The binder covers a broad surface on a radical SAM superfamily protein from Anaerocolumna, made of exposed beta strands and the helices beside them. The target sequence may represent just one domain.

Target: MFNLVEVSPYHTHLTKVILYAKEKGLKTRISTSGVGLTDQMAQQLKNVRLDYCLLSLNGSKEHIHKLSRSGFDETIKALHILSDAYIPTSINWVANHGNVSDLPKLINLAKSNDVKYISLLSNKKSNSDKALILIMEEL

Starting binder, 67 residues: EDYRRIIIPLSDDEDDEDARRAENSSVTINLDPGNYGTALPVFPDDDDDDDDEQRAKRQEVVAFARQ

Here is the predicted structure of the unmutated complex.
């Protein structure tokens, strides 16, 4: 079993790609589940001046998040690591059949961790989209 | 294409508002294999308003990342 962060060539390559993109004048963002993120990696991302981290989190609780994603505890740990490192962070959330009613709790969790915004993505044809529209009227 | 995107802002900081708006001239590197991205590939942002110069810069970054 390989620990992606500890043995991954992508960690070294990632910082080079970020630096190259910044040389081109682009703002740099990563999209991640946060699984395997360490304080060391967060410091390296800060050192290369990563502009933003987009963290995938589909629930405020494990049983909700696991409807679509694994690694809830590691993603929550990553949220704390990013907050402590002052890396600008947002949450990417995708609507499904079981996570729309959780949004008020997710918003509170995000606020507690210095998250800058939550991006909600929903399929317009889905029943979850209808629930999303209704809950947004109450928020 | 049939997706709704809603932004819930959580910060009052002016710099944070700029980050929430359309991020012209940005590139996103997907690190989550379970999101159908690979650890190496750089996904271009979904900004339909980018001009040809912006798209070319992103493609250069994507090509660099794939080396």
């Amino acid at each position: 079993m390989f620990n992606l962060v500890e043995v991954s060539p992508y960690h070294t390559h990632l910082t080079k790609v970020i630096l190259y993109a910044k040389e081109k004048g682009l703002k740099t963002r990563i999209s991640t589940s946060g699984v395997g993120l360490t304080d060391q990696m967060a410091q390296q991302l800060k050192n290369v001046r990563l502009d933003y981290c987009l963290l995938s989190l589909n629930g405020s609780k494990e049983h909700i998040h696991k409807l679509s994603r694994s690694g809830f505890d590691e993603t929550i740990k990553a949220l704390h690591i990013l907050s402590d490192a002052y890396i600008p962070t947002s949450i990417n959330w995708v609507a499904n059949h079981g996570n729309v009613s959780d949004l008020p709790k997710l918003i509170n969790l995000a606020k507690s961790n210095d998250v800058k915004y939550i991006s909600l993505l929903s399929n317009k044809k889905s029943n979850s989209d209808k629930a999303l529209i209704l809950i947004m009227e109450e928020l | 294409e049939d997706y709704r995107r809603i932004i819930i802002p959580l910060s009052d900081d002016e710099d944070d508002e700029d980050a929430r708006r359309a991020e012209n001239s940005s590139v996103t590197i997907n690190l989550d294999p379970g999101n159908y991205g690979t650890a190496l590939p750089v996904f271009p942002d979904d900004d339909d308003d980018d001009d040809d110069e912006q798209r070319a810069k992103r493609q250069e970054v994507v090509a660099f990342a794939r080396q």

Two binder strands pair with the target's backbone, the first along target residues 118–122 and the second along 27–31. The binder's second helix lies against the target helix carrying V17 and Y20. All structures here are computed, and each variant is judged by a predicted interface score, not a measured affinity.

## Variant 1: V27I/P33L

Binder V27, in the second strand, touches target L26 and pairs with the backbone of target K27 and R29. Loop residue P33 has no steady partner. The score is about level with that of the starting design, which remains the current lead. I27 repeats valine's contacts, as suits another beta-branched residue, and L33 finds no lasting hold.

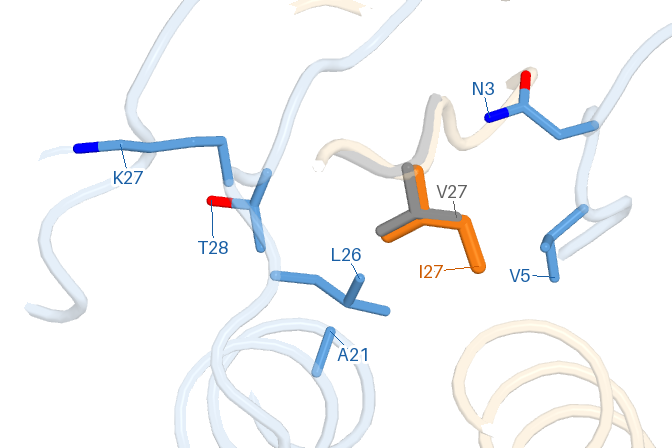
V27I near target L26, K27 and T28, with the old side chain gray, the new one orange and target residues blue. In every panel, a dashed line is a polar contact in that particular model; the text goes by what most predictions agree on, which may be fewer bonds.

## Variant 2: I7S/S25I

In the first strand, binder I7 rests on target Y117 and S119, while S25, ending the first helix, makes a backbone hydrogen bond to target K27. This variant is inferior by the score. I25 keeps that bond and adds target L26, but S7 only grazes the target, and binder I8 loses target I107. Lost nonpolar cover at position 7 is the likelier cause.

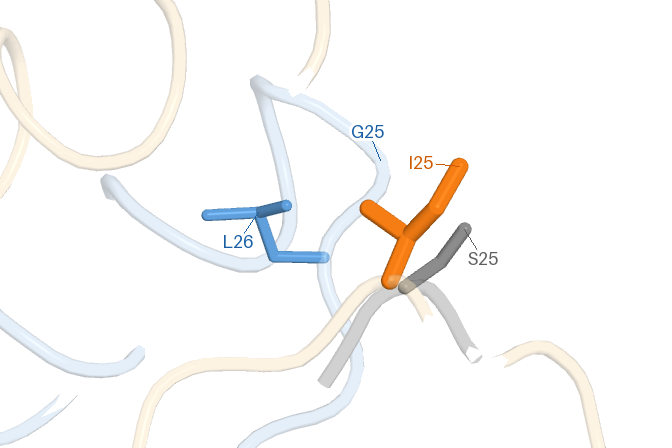
S25I beside target G25 and L26.

## Variant 3: R4V/I8Y/L40Y/F64M

Binder R4 forms a salt bridge with target D129, and I8 sits among target I107, L120 and M136. Loop residue L40 touches target Y10 and H13, and F64 covers target K16, V17 and Y20. The result is far inferior, and no reliable pose emerges. Valine cannot make the salt bridge, and tyrosine may crowd the site of I8, but the four effects cannot be separated.

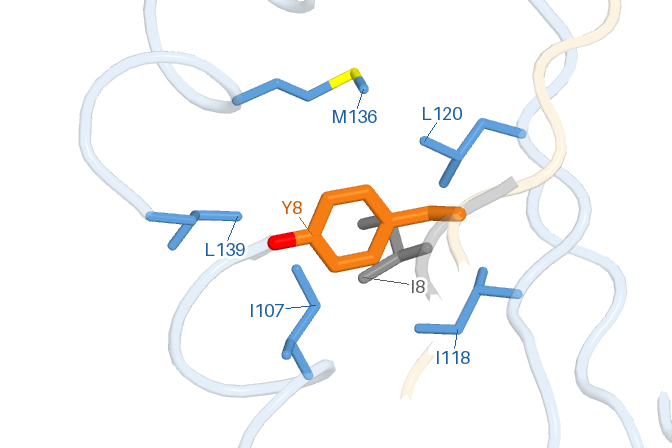
I8Y with target I107, I118, L120 and M136.

## Variant 4: A19R/L31F

Binder A19, in the first helix, touches target Y52. L31, just past the second strand, contacts target L14, I30 and T32. By the score this pair is superior, and it becomes the current lead. The pose shifts, with R19 lying against target Y117 and F31 meeting target Y10, L14 and M41. Arginine's long side chain suits an aromatic face, and a ring may fill the nonpolar site better than leucine. Either swap could be responsible.

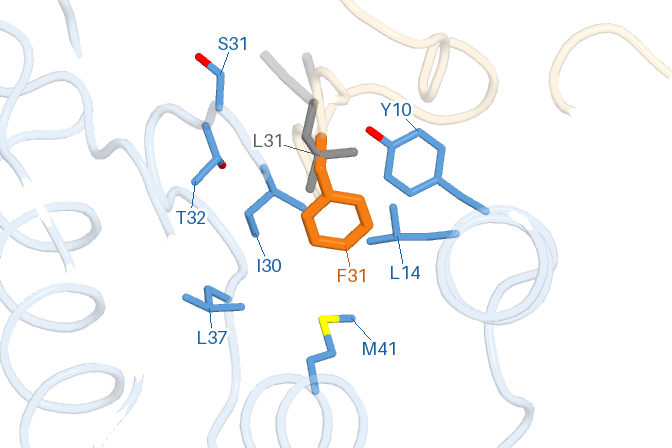
L31F among target Y10, L14, T32 and M41.

## Variant 5: R19I/F31Y

Both positions change again: binder R19 on target Y117, and F31 against target Y10, L14 and M41. The score hardly moves, so the current lead stays. I19 still touches target Y117, and Y31 keeps the ring's partners while adding target H11 and T32. The swaps may each be neutral, or they may cancel.

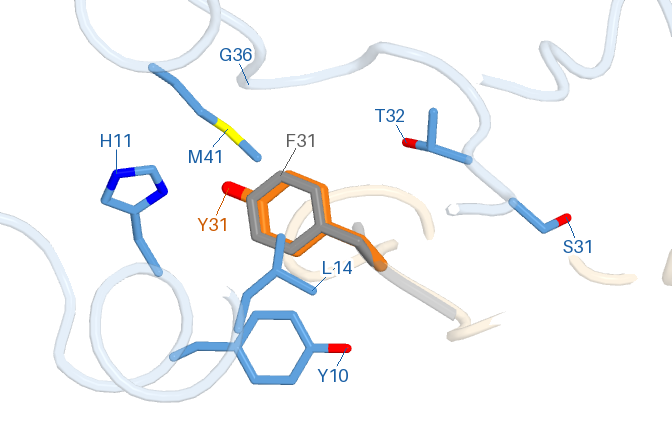
F31Y among target Y10, H11, L14 and M41.

## Variant 6: D2N/V27I/F31Y/T38P

Binder D2 touches target K124 and bonds to its backbone, V27 lies on target L26, F31 sits by target L14 and M41, and loop residue T38 brushes target Y10. The combination proves superior, and all four swaps are carried forward. N2 keeps the backbone bond and I27 keeps valine's contacts. Y31 hydrogen-bonds to the backbone of target P9, while P38 rests on target R69 and bonds to it through its own backbone. The added hydroxyl and a stiffer loop are plausible contributors, though neither is tested alone.

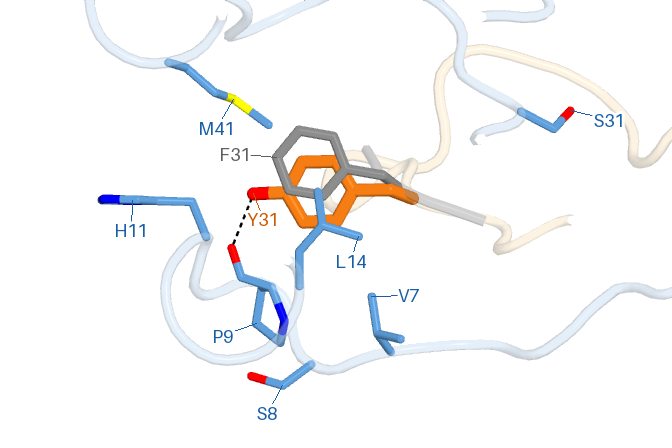
F31Y with target V7, P9, L14 and M41.

## Variant 7: E14I/V61S

Binder E14, in a loop, hydrogen-bonds to target Y52, and V61, in the second helix, sits against target Y20 and A21. Here the score marks the variant as far inferior. I14 cannot make that bond and touches target Y117 instead, which binder R19 no longer reaches. S61 retains only target A21. Each swap probably mismatches its site, one removing a polar partner and the other a nonpolar one.

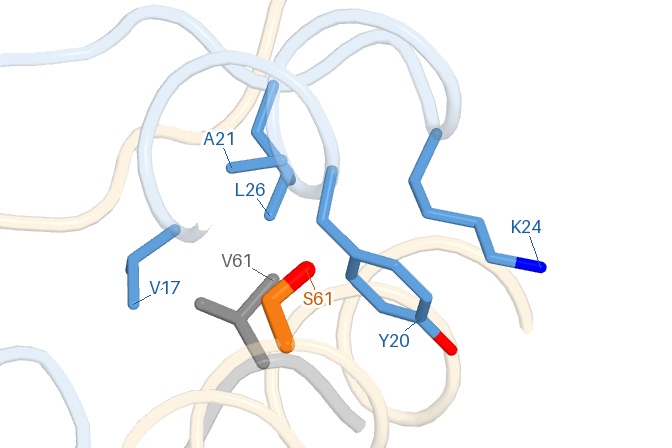
V61S facing target V17, Y20 and A21.

## Variant 8: R19I/N30K/R58Q/V62A

Binder R19 lies on target Y117, and N30, in the second strand, pairs with the backbone of target V5. In the second helix, R58 touches target N3 and L26, and V62 touches target V5. The variant scores as inferior. I19 stays on target Y117, K30 adds contacts with target residues 4, 6 and 7, and Q58 hydrogen-bonds to target N3. However, A62 scarcely reaches target V5, and the links from binder D13 to target K116 and binder E14 to target Y52 vanish. These losses may outweigh the gains.

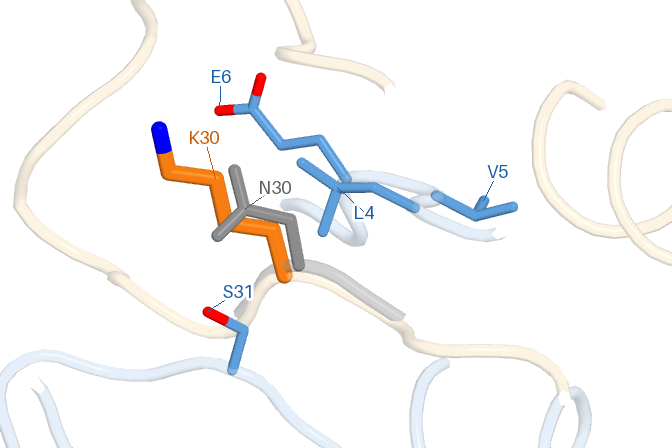
N30K beside target L4, V5, E6 and S31.

## Variant 9: S25R/Q54W

Binder S25 makes its backbone bond to target K27, and Q54, in the second helix, only skims target L26. The score finds this variant superior, making it the current lead. R25 keeps the same bond and adds nothing evident, whereas W54 lies across target G25 and L26. Tryptophan is the likelier contributor, since glycine leaves room for a flat ring and leucine offers nonpolar surface.

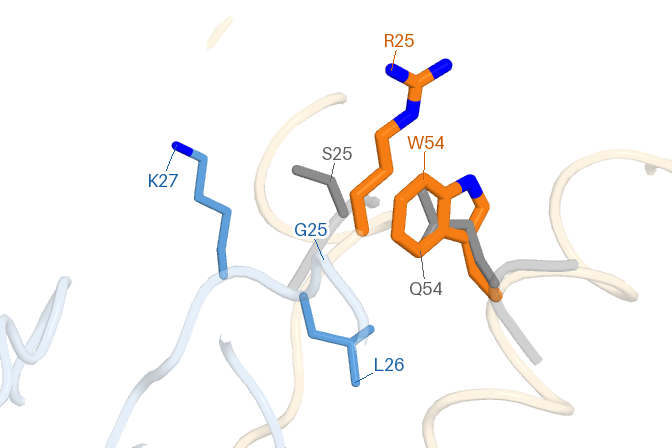
S25R and Q54W near target G25, L26 and K27.

## Variant 10: R19I/P33L

Binder R19 rests on target Y117, and P33 has no regular contact. Together these swaps are inferior by the score. I19 keeps target Y117 and L33 reaches target P9 and G36, but the salt bridge from binder D13 to target K116 is lost. Arginine may help position the nearby binder loop.

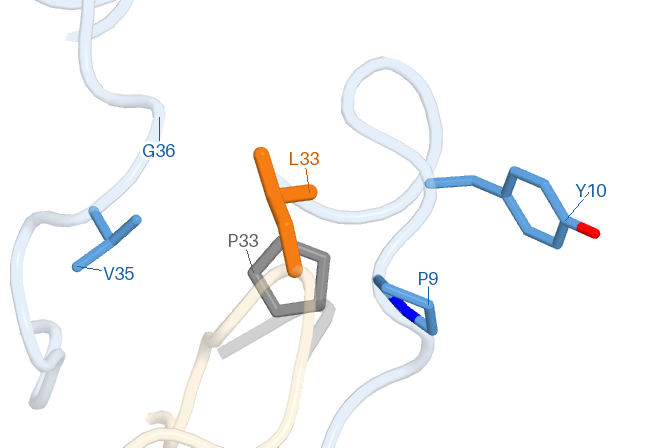
P33L near target P9, Y10, V35 and G36.

## Variant 11: R19I/N30K

The swap of binder R19, on target Y117, now comes with one at N30, which in the current lead just grazes target S31. An inferior score follows. I19 holds target Y117 and the backbone of K30 bonds to target Y10. Elsewhere, binder R5, I7 and S11 lose contacts with target L121, S119 and K116, suggesting a looser fit along the first strand.

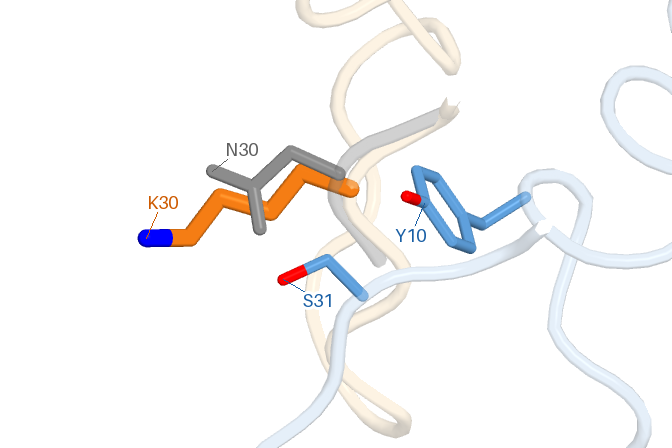
N30K with target Y10 and S31.

## Variant 12: N30K/W54A

Binder N30 has only its light contact with target S31, while W54 covers target G25 and L26. The variant is inferior to the current lead. K30 gains no firm partner and A54 hardly reaches target L26. Removing the ring is a plausible cause, although lysine may share the blame.

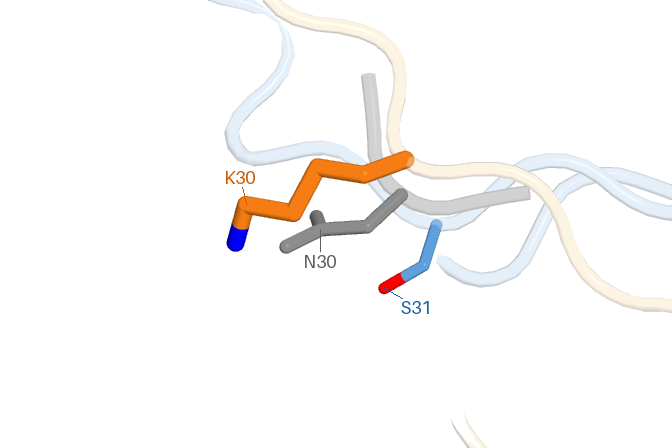
N30K next to target S31.

## Variant 13: N2G/I7M/N30D/F64L

Binder N2 bonds to the backbone of target K124, I7 rests on target Y117 and S119, N30 skims target S31, and F64 covers target K16, V17 and Y20. By the score, this set is far inferior. Yet G2, M7 and L64 keep the old partners, and the backbone of D30 bonds to target Y10. A few contacts elsewhere disappear, including binder E14 with target Y52, but they do not clearly explain so large a drop.

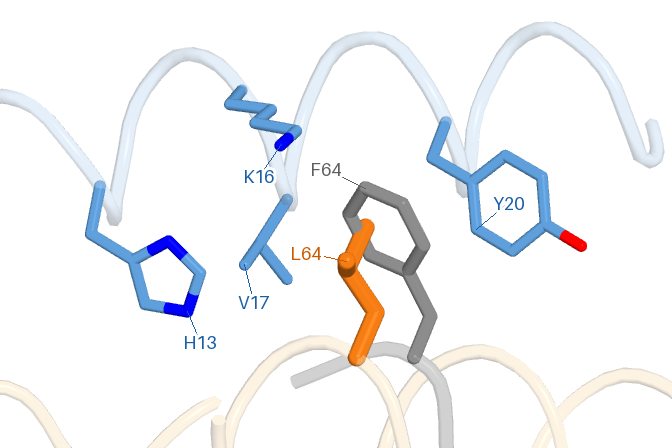
F64L against target H13, K16, V17 and Y20.

## Variant 14: R19I/D48E

Binder R19 contacts target Y117, and loop residue D48 has no consistent partner. This pairing comes out inferior. I19 moves to target Y52, and the links from binder D13 to target K116 and binder E14 to target Y52 both break. Because E48 also has no steady contact, suspicion falls on position 19. Its apparent tolerance in variant 5 could reflect the earlier background or compensation by Y31.

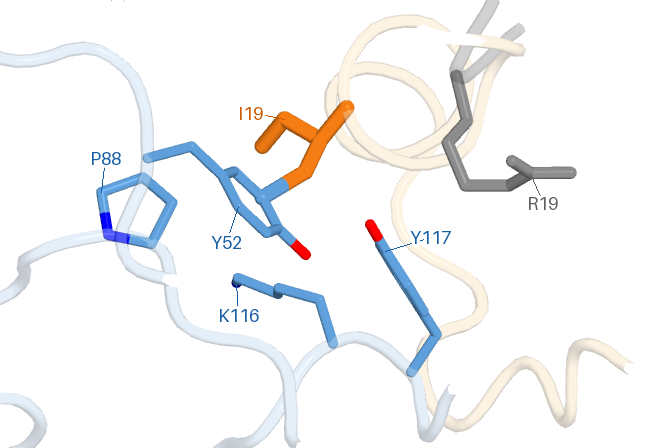
R19I near target Y52, K116 and Y117, with the old binder laid onto the new pose.

## Variant 15: P33L/W54A

Binder P33 makes no lasting contact, and W54 lies over target G25 and L26. The score places this variant far below the current lead. L33 stays unengaged, A54 nearly loses target L26, and binder P38 loses its bond to target R69. As in variant 12, the missing tryptophan probably matters, though the contacts leave the larger penalty uncertain.

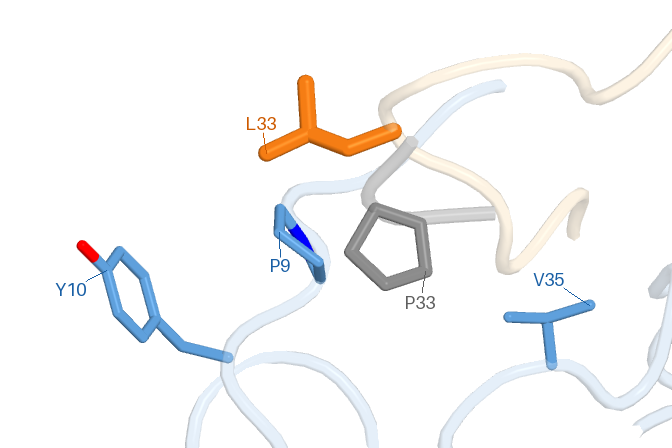
P33L near target P9, Y10 and V35.

## Variant 16: E1N/P33L

Binder E1 brushes target K124, and P33 is without a steady partner. The score is essentially unchanged, and the current lead stands. Neither N1 nor L33 engages the target consistently. P33L thus looks tolerable, which points toward its companion swaps in variants 10 and 15.

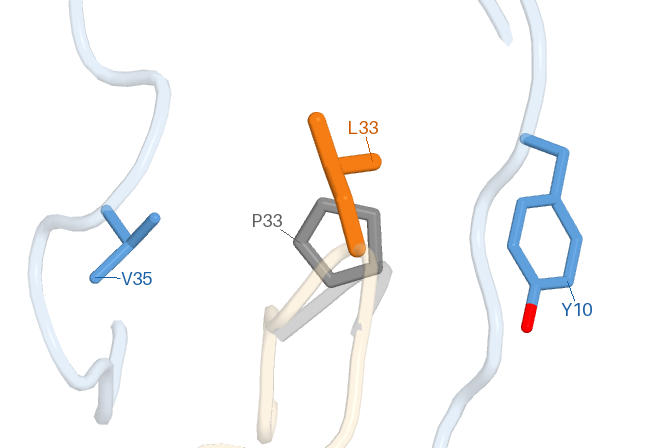
P33L beside target Y10 and V35.

## What the target asks of a binder

The best design is variant 9, carrying D2N/A19R/S25R/V27I/L31Y/T38P/Q54W. It is far superior to the start by the score, and its interface is predicted with confidence.

Final binder: ENYRRIIIPLSDDEDDEDRRRAENRSITINYDPGNYGPALPVFPDDDDDDDDEWRAKRQEVVAFARQ

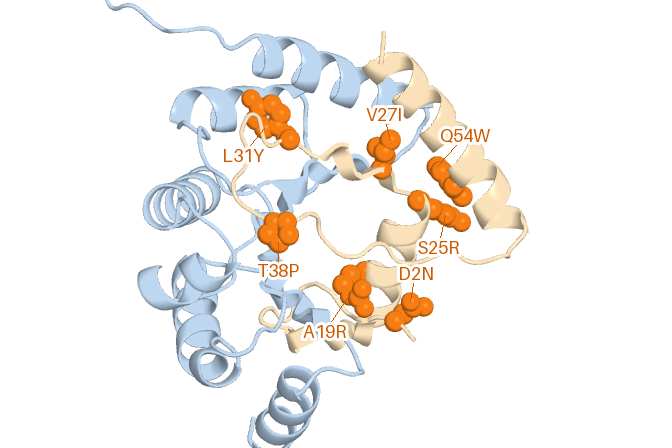
The final complex, with the target pale blue, the binder pale orange and side chains that differ from the start as orange spheres.

The predictions favor keeping both strand pairings and the nonpolar side chains around them. Binder I6, I8 and L10 cover the patch containing target I107, I118, L120 and M136, I7 meets target Y117, and I29 meets target L14 and V17. Aromatic residues are favored at binder 31, against target L14 and M41, and at 54, over target G25 and L26. Binder V61 and F64 supply nonpolar cover around target Y20.

Polar contacts border this core: binder R4 with target D129, D13 with target K116, and E14 with target Y52. The favored designs also have arginine at binder 19, against target Y117, and proline at 38, against target R69, while positions 1 and 33 appear tolerant.

Since every swap is tested in company, the cautions are inferences. The predictions disfavor shrinking binder 7, 54 or 61, placing isoleucine at 14 or 19, putting a charge at 30, and changing several established anchors at once.